The target was a PepSY domain-containing protein from Alphaproteobacteria, possibly a single domain of it.

Target sequence: MTEATEQTRRFSVQARHVDAHHARVLEETSFEAAAVAYAEEFGLPFADEHEMSVVVRDLDNGHQHSFRIDLDTGDTTATG

Starting nanobody (VHH), numbered sequentially along the chain: QVQLQESGGGLVQPGGSLRLSCAASGFTFSIRGMGWFRQAPGKEREFVAASQLRLGRTNYADSVKGRFTISTDNAKNTVYLQMNSLNSGDTAVYYCAARVRPASGLRDPSAYDYWGQGTQVTVSS

Predicted structure:
């Protein structure tokens, strides 16, 4: 049985206001999915904060978008 | 594929307590979060509580804050809902849900990929 496979793309994701050396490469289906996946995996240093801002760059075409993520509800808003 | 089995529902008097359990089986290593929703007769399914397994964060509907507690065991295959100070407004079928994708809006049922069959909670004297 063939599972429907959404195409993934490579994204570089990093938290805004932290050193770019902490950017991570993630394979996700969209800019928003990459942002959310990053927050879930790397959001622990922000334990006292209720939100996180991230910058997501598509490694194939260089397009970039920013997001703000509520770490408690998962609500995600494009900010740039 | 993930299968979810709820248990622990039943009849309880106002002010009483119940503990619901939801056991996950199958492809459980893929689970990113679990939650509880409920549906009373004639109403839409509503969010109750959610747990983000990797971040360890929890979120509750305003109507249950301070009375309900979501928790998980160390294996992360079972989620619980401790329900205290129950009142008639809590009468509903309670559904366990699991998501295996990154998703925004974790209070929305559409964030969840798998659902249990539900367990009835009835608060009545």
């Amino acid at each position: 049985m063939t599972e429907a496979t959404e195409q993934t793309r490579r994204f570089s994701v990093q938290a805004r206001h932290v050193d770019a050396h902490h950017a991570r490469v993630l394979e996700e289906t969209s800019f928003e999915a990459a942002a959310v996946a990053y927050a879930e995996e790397f959001g622990l240093p922000f334990a006292d904060e209720h939100e996180m801002s991230v910058v997501v760059r598509d490694l194939d075409n260089g397009h970039q978008h920013s997001f703000r993520i509520d770490l408690d509800t998962g609500d995600t808003t494009a900010t740039g | 594929q993930v299968q979810l089995q709820e248990s622990g529902g039943g009849l309880v008097q106002p002010g009483g307590s119940l503990r619901l359990s939801c056991a996950a089986s199958g492809f459980t290593f893929s689970i990113r979060g679990m939650g509880w929703f409920r549906q009373a007769p004639g109403k839409e399914r509503e969010f109750v509580a959610a747990s983000q397994l990797r971040l360890g964060r929890t979120n509750y509907a305003d109507s249950v804050k301070g009375r309900f507690t979501i928790s998980t065991d160390n294996a992360k295959n079972t989620v619980y809902l401790q329900m205290n100070s129950l009142n008639s407004g809590d009468t509903a079928v309670y559904y366990c849900a699991a998501r295996v994708r990154p998703a925004s809006g974790l209070r929305d049922p559409s964030a969840y990929d798998y659902w249990g069959q539900g367990t009835q909670v009835t608060v009545s004297s």

All structures and binding outcomes here came from prediction, and none was measured.

## Variant 1: positions 54 and 57

With Arg54Gly + Arg57Thr in place, predicted binding was about the same as for the starting design. In the binder's CDR2, Arg54 had formed a salt bridge with target Glu41, whereas glycine only grazed target Leu44. Arg57 had made a salt bridge with target Asp72 and hydrogen bonds to the backbone of Phe46, Ala47 and Glu49. The shorter threonine instead packed against target Leu71 and Asp72 and hydrogen-bonded to the Leu71 backbone. New packing by binder Leu55 and Asn59 may have offset the lost charge pairs. The starting design remained the current lead.

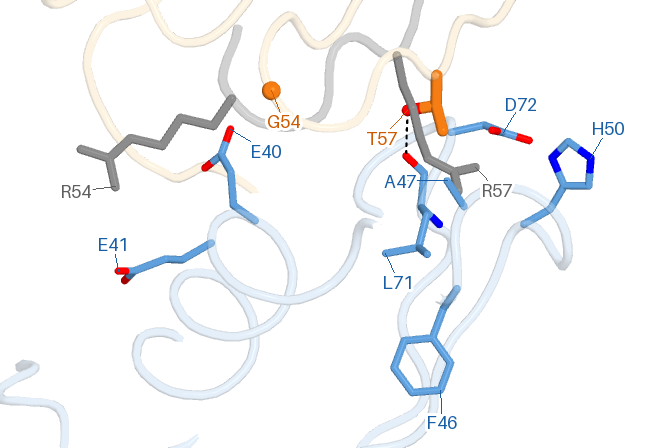
Arg54Gly + Arg57Thr near target Glu41, Leu71 and Asp72, with old side chains gray, new ones orange and target residues blue. Here and below, any dashes link polar atoms that lie close in one sampled model; the text follows the consensus of the predictions, so the two can differ.

## Variant 2: positions 52 and 55

Per the model, binding after Gln52Ser + Leu55Gly moved sharply downward relative to the current lead. In CDR2, Gln52 had hydrogen-bonded to the backbone of target Leu71 and Asp72, while Leu55 lay against Glu40 and Gly43 of the target helix. The variant could not be placed reliably on the target. Serine may have been too short for those bonds, and glycine offered no side chain for packing. Neither change was kept.

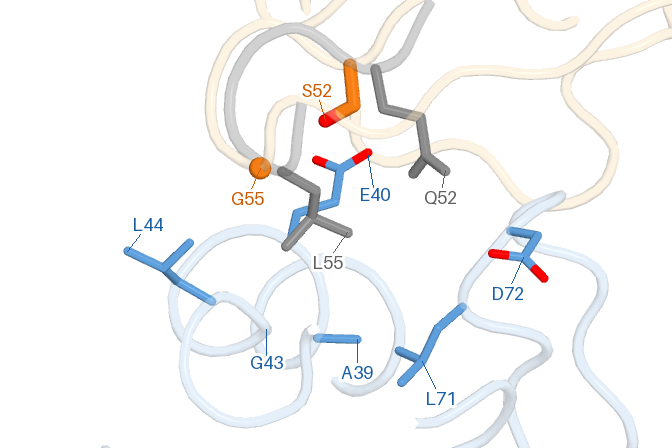
Gln52Ser + Leu55Gly near target Glu40, Gly43, Leu71 and Asp72.

## Variant 3: positions 54 and 57

Arg54Lys + Arg57Thr was evaluated for its effect on binding, and the computed call was favorable. Lys54 preserved the salt bridge with target Glu41 and also packed against that residue. Thr57 again traded arginine's long-range contacts for a close fit and a backbone hydrogen bond at target Leu71. Binder Leu55 gained packing on target Leu71 and binder Asn59 on target Thr73, although binder Gln52 lost its bond to the Asp72 backbone.

This variant differed from variant 1 only in having lysine instead of glycine at 54, which suggested that a positive side chain reaching Glu41 was useful. Both changes were carried forward in the new lead.

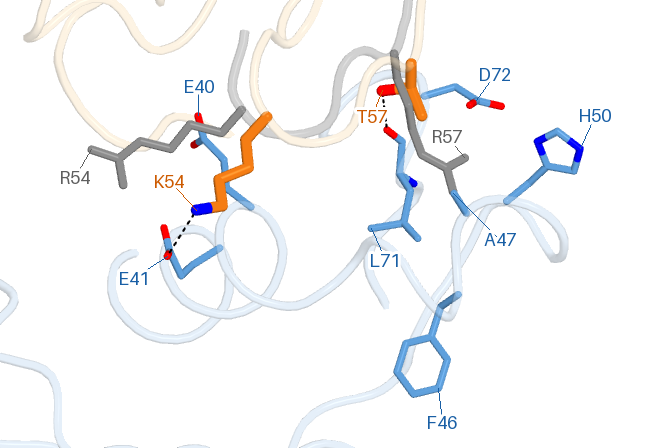
Arg54Lys + Arg57Thr near target Glu41, Leu71 and Asp72.

## Variant 4: positions 57 and 102

Carrying Thr57Phe + Pro102Trp, the nanobody was predicted to be a much weaker binder than the current lead. Thr57 had sat against target Leu71, and Pro102 in CDR3 against Val36 and Ala37 of the target helix. No dependable complex emerged. Either aromatic ring may have been too large for its site, and removing proline may also have loosened CDR3. The lead was unchanged.

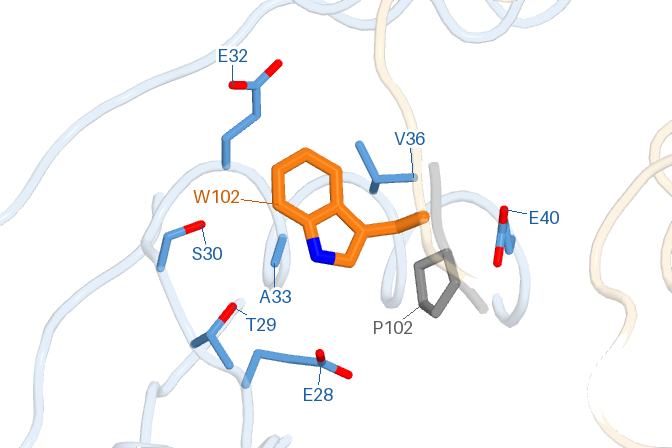
Pro102Trp near target Glu32, Ala33 and Val36.

## Variant 5: positions 55 and 104

With Leu55Ile + Ser104Tyr in place, modelled binding was far weaker than for the current lead. Leu55 had bridged target Glu40, Gly43 and Leu71, and Ser104 in CDR3 had hydrogen-bonded to target Glu32. The variant's position on the target was uncertain. Isoleucine branches closer to the backbone than leucine, and tyrosine holds its hydroxyl much farther out than serine, so either could have spoiled the fit despite the similar chemistry. Both were dropped.

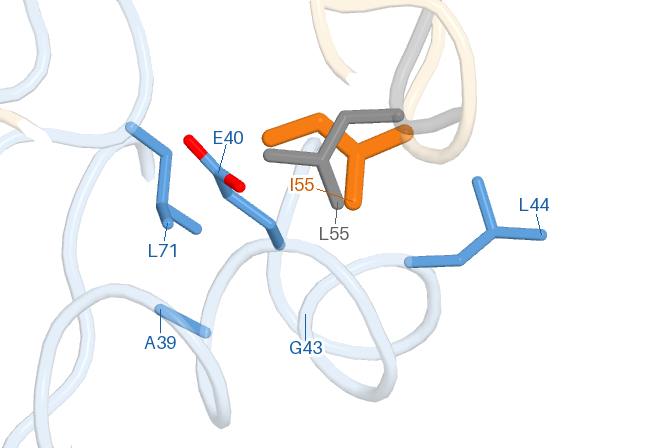
Leu55Ile near target Glu40, Gly43 and Leu71.

## Variant 6: positions 58 and 99

Predicted binding after Thr58Asn + Arg99Tyr fell far below that of the current lead. Thr58 in CDR2 had only brushed target Asp72, but Arg99 in CDR3 had formed a salt bridge with target Glu40. The model settled on no clear binding arrangement. Losing the positive charge was a plausible cause, though the change at 58 could also have contributed. The lead stood.

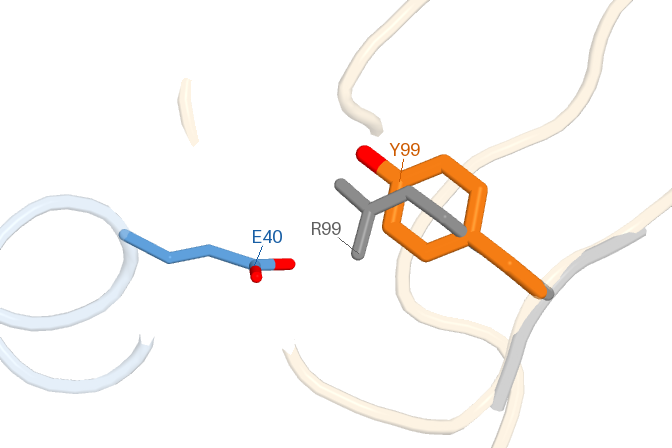
Arg99Tyr beside target Glu40, with the variant laid onto the earlier design's pose.

## Variant 7: positions 59 and 106

Asn59Phe + Leu106Asp was evaluated next, and the computed call on binding was strongly unfavorable. Asn59 in CDR2 had rested on target Thr73. Leu106 in CDR3 had packed against target Thr73 and Gly74, with a main-chain hydrogen bond to Thr73. No trustworthy placement was found. Phenylalanine may have crowded this turn, while aspartate replaced a nonpolar contact with a negative charge near target Asp72 and Asp75. Neither change was retained.

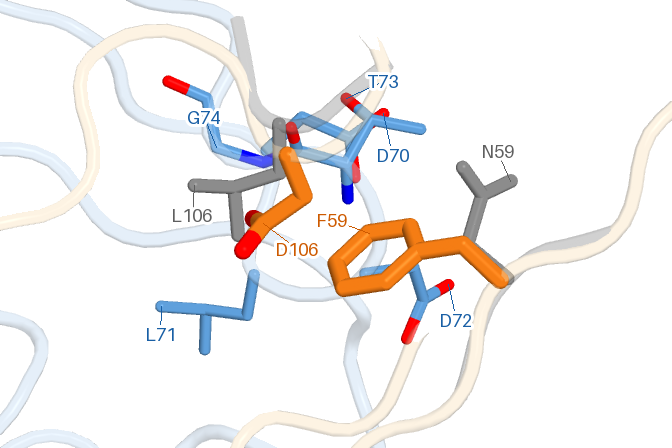
Asn59Phe + Leu106Asp near target Asp72, Thr73 and Gly74, with the variant laid onto the earlier design's pose.

## Variant 8: positions 32 and 58

Carrying Arg32Leu + Thr58Ile, the nanobody was expected to bind far more weakly than the current lead. Arg32 in CDR1 had packed against target Glu40 and formed a salt bridge with it, while Thr58 lay at the fringe, by target Asp72. The predicted complex was unreliable. Leucine could not pair with the glutamate, so, as in variant 6, the loss may have reflected Glu40's need for positive partners. Both variants also altered 58, however. The pair was discarded.

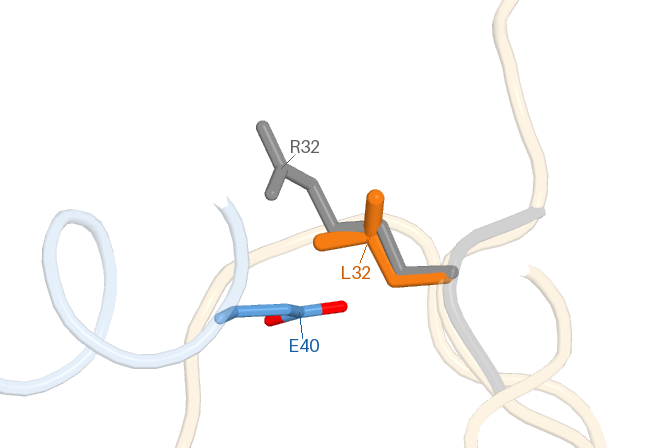
Arg32Leu beside target Glu40, with the variant laid onto the earlier design's pose.

## Variant 9: positions 58 and 104

With Thr58Gly + Ser104Tyr in place, computed binding was much weaker than for the current lead. Thr58 had made little contact with target Asp72, whereas Ser104 had supplied the hydrogen bond to target Glu32. The model could not position this variant with any certainty. A second poor result with Tyr104 hinted that the site suited a small side chain, but glycine could also have made CDR2 too flexible. The lead did not change.

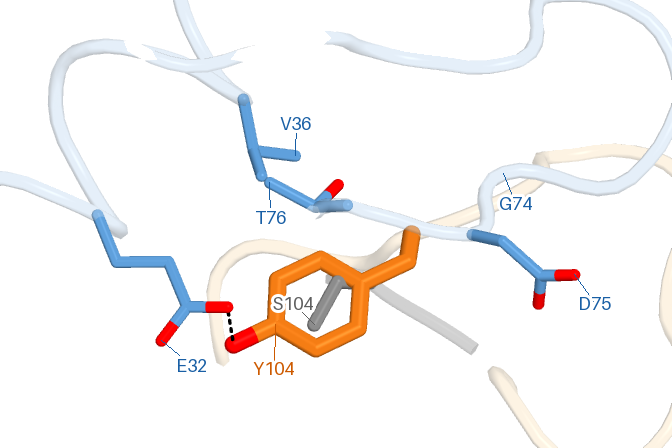
Ser104Tyr near target Glu32, Val36 and Thr76.

## Variant 10: positions 103 and 105

Per the model, binding after Ala103Asp + Gly105Lys moved sharply upward relative to the current lead. The contacts of these CDR3 residues did not explain it. Ala103 had skimmed target Val36 and Gly74, and Asp103 only skimmed Val36. Gly105 had shared a main-chain hydrogen bond with target Gly74, while Lys105 had no persistent target contact.

Elsewhere, binder Gln52 exchanged its bond to the target Leu71 backbone for one to Glu40. Binder Leu55 gained packing on target Ala39, and binder Thr57 on target Thr73. Binder Arg32 and Lys54 lost some packing but kept their salt bridges. The changes may have reshaped CDR3 and let the nanobody seat differently, or lysine may have suited the acidic target at a distance. Neither could be credited alone, and both went into the new lead.

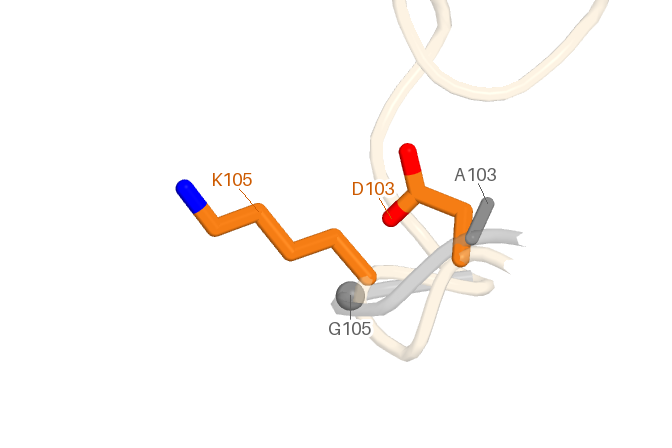
Ala103Asp + Gly105Lys, with the old binder laid onto the new pose and no target residue close enough to be drawn.

## Variant 11: positions 55 and 99

Leu55Phe + Arg99Gln was assessed for its effect on binding, and the prediction was strongly unfavorable. Leu55 had by now nestled among target Ala39, Glu40, Gly43 and Leu71, and Arg99 still paired with Glu40. No convincing complex was obtained. Phenylalanine may have overfilled the leucine's site, and glutamine, though polar, lacked the charge for a salt bridge. The lead was retained.

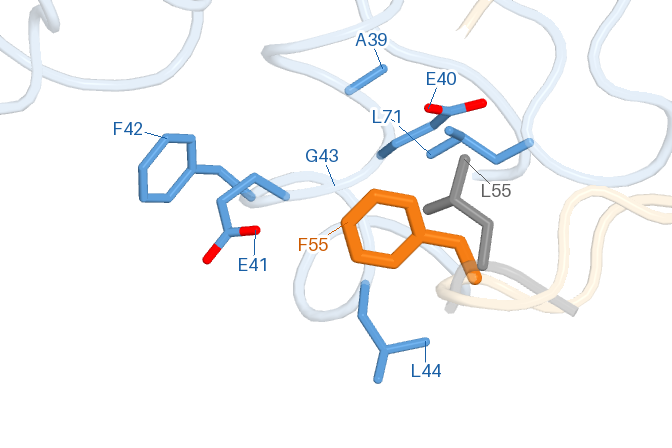
Leu55Phe near target Ala39, Glu40, Gly43 and Leu71, with the variant laid onto the earlier design's pose.

## Variant 12: positions 52 and 57

Carrying Gln52Ser + Thr57Arg, the nanobody was modelled as a far weaker binder than the current lead. Gln52 had packed on and hydrogen-bonded to target Glu40, and Thr57 had fitted along the target's Leu71 to Gly74 stretch. The variant's placement was left unresolved. Serine probably fell short of Glu40. Arginine had been accommodated at 57 in the starting design, so any harm from it presumably depended on the changes made since. Both changes were set aside.

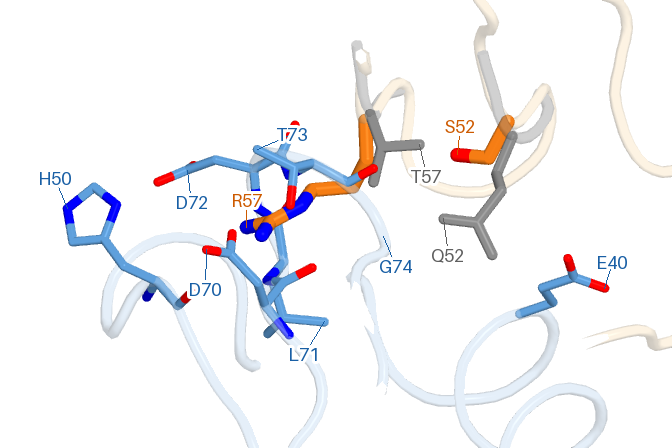
Gln52Ser + Thr57Arg near target Glu40, Leu71, Asp72 and Thr73, with the variant laid onto the earlier design's pose.

## Variant 13: positions 59 and 106

With Asn59Asp + Leu106Ile in place, predicted binding was much weaker than for the current lead. Asn59 had packed on target Thr73 and hydrogen-bonded to its backbone and to target Asp75, while Leu106 covered target Gly74. The model gave no firm arrangement. Aspartate lacks asparagine's amide donor and would be expected to repel Asp75, and isoleucine may have lain less well over Gly74. Neither was carried forward.

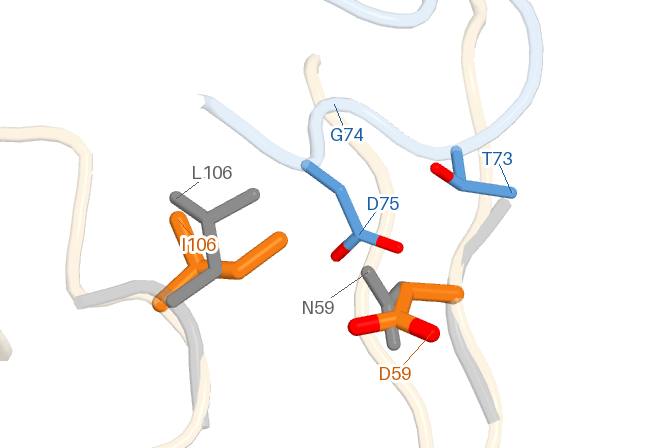
Asn59Asp + Leu106Ile near target Thr73, Gly74 and Asp75, with the variant laid onto the earlier design's pose.

## Variant 14: positions 57 and 114

Computed binding after Thr57Arg + Tyr114Leu dropped steeply relative to the current lead. Thr57 had lain against target Leu71 through Gly74, whereas Tyr114 in CDR3 had made no lasting target contact. The variant could not be seated reliably. Crowding by arginine was the more direct explanation, although Tyr114 might have supported CDR3 from within the nanobody. The lead stayed as it was.

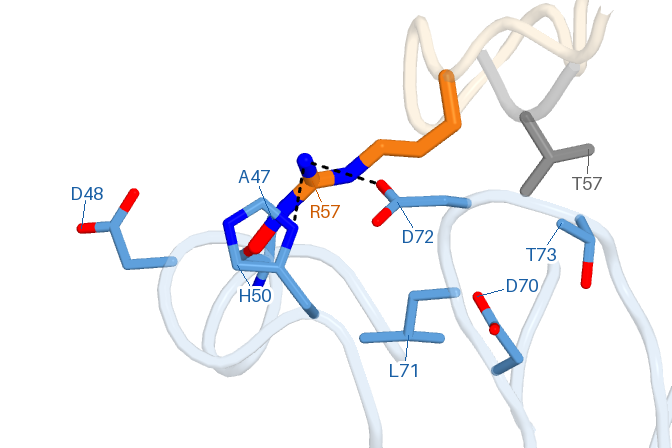
Thr57Arg near target Leu71, Asp72 and Thr73.

## Variant 15: positions 52 and 114

Gln52His + Tyr114Phe was evaluated for binding, and the modelled call was strongly unfavorable. Histidine lost glutamine's hydrogen bond and packing with target Glu40, making only glancing contact with it and Val36. Neither residue at 114 engaged the target consistently. The nanobody shifted, with binder Thr57 leaving target Leu71 and binder Arg32 regaining packing on Glu40. The rigid ring may have been unable to match glutamine's geometry, though an indirect effect of Phe114 remained possible. Both changes were dropped.

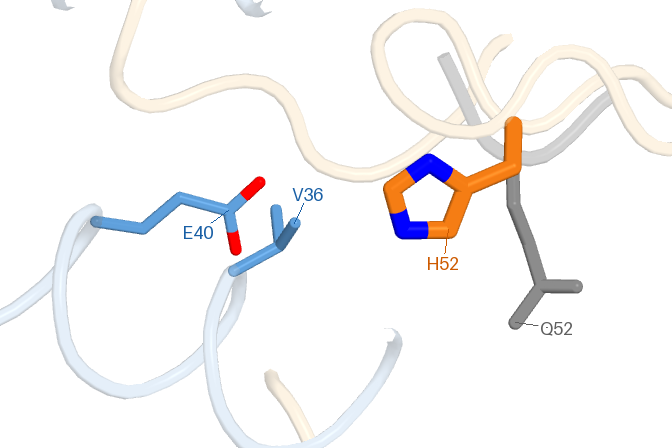
Gln52His near target Val36 and Glu40, with the old binder laid onto the new pose.

## Variant 16: positions 57 and 104

Carrying Thr57Arg + Ser104Tyr, the nanobody was predicted to bind far more weakly than the current lead. Thr57 had packed along target Leu71 through Gly74, and Ser104 had touched target Glu32 and Thr76 while hydrogen-bonding to Glu32. No credible complex resulted. Both changes put large side chains where small ones had fitted closely, and both had appeared in earlier poor variants, though never alone. The lead was unchanged.

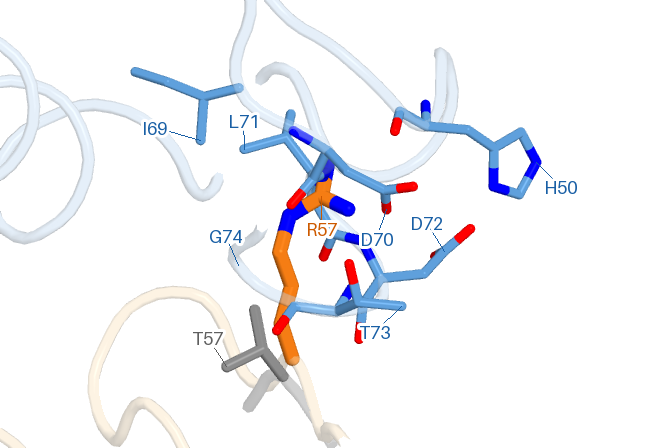
Thr57Arg near target Leu71, Asp72, Thr73 and Gly74, with the variant laid onto the earlier design's pose.

## The final design and the target's preferences

The best design was variant 10, carrying Arg54Lys + Arg57Thr + Ala103Asp + Gly105Lys. It was predicted to bind far better than the start, and its interface was modelled with confidence.

Final sequence: QVQLQESGGGLVQPGGSLRLSCAASGFTFSIRGMGWFRQAPGKEREFVAASQLKLGTTNYADSVKGRFTISTDNAKNTVYLQMNSLNSGDTAVYYCAARVRPDSKLRDPSAYDYWGQGTQVTVSS

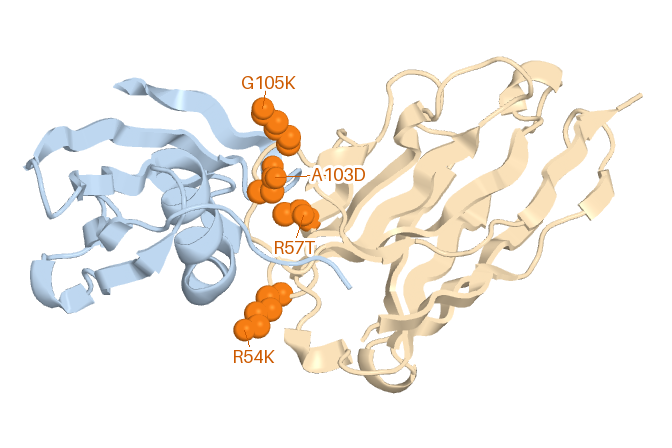
The whole final complex, with the target pale blue, the binder pale orange and side chains that differ from the start as orange spheres.

Because changes came in pairs, preferences at single positions were inferences. Along the target helix, the predictions favored positive charges and hydrogen-bond donors facing the glutamates: binder Arg32, Arg99 and Gln52 at Glu40, Lys54 at Glu41, and a small Ser104 at Glu32. Compact nonpolar residues completed this side, with binder Pro102 on target Ala33, Val36 and Ala37, and binder Leu55 between the helix and target Leu71.

Along target Leu71 to Asp75, the predictions favored a close fit: a short binder Thr57, Thr58 bonding main chain to main chain with Asp72, a neutral Asn59 donating to Asp75, and Leu106 over Gly74. They also favored binder Asp103 and Lys105 together, apparently for indirect reasons.

The predictions argued against removing Glu40's partners, placing acidic residues at binder 59 or 106, and adding bulk at 55, 57, 102 or 104. Even variants with conservative swaps, such as leucine to isoleucine, fared poorly in the models, suggesting that this target required matching shape as well as charge.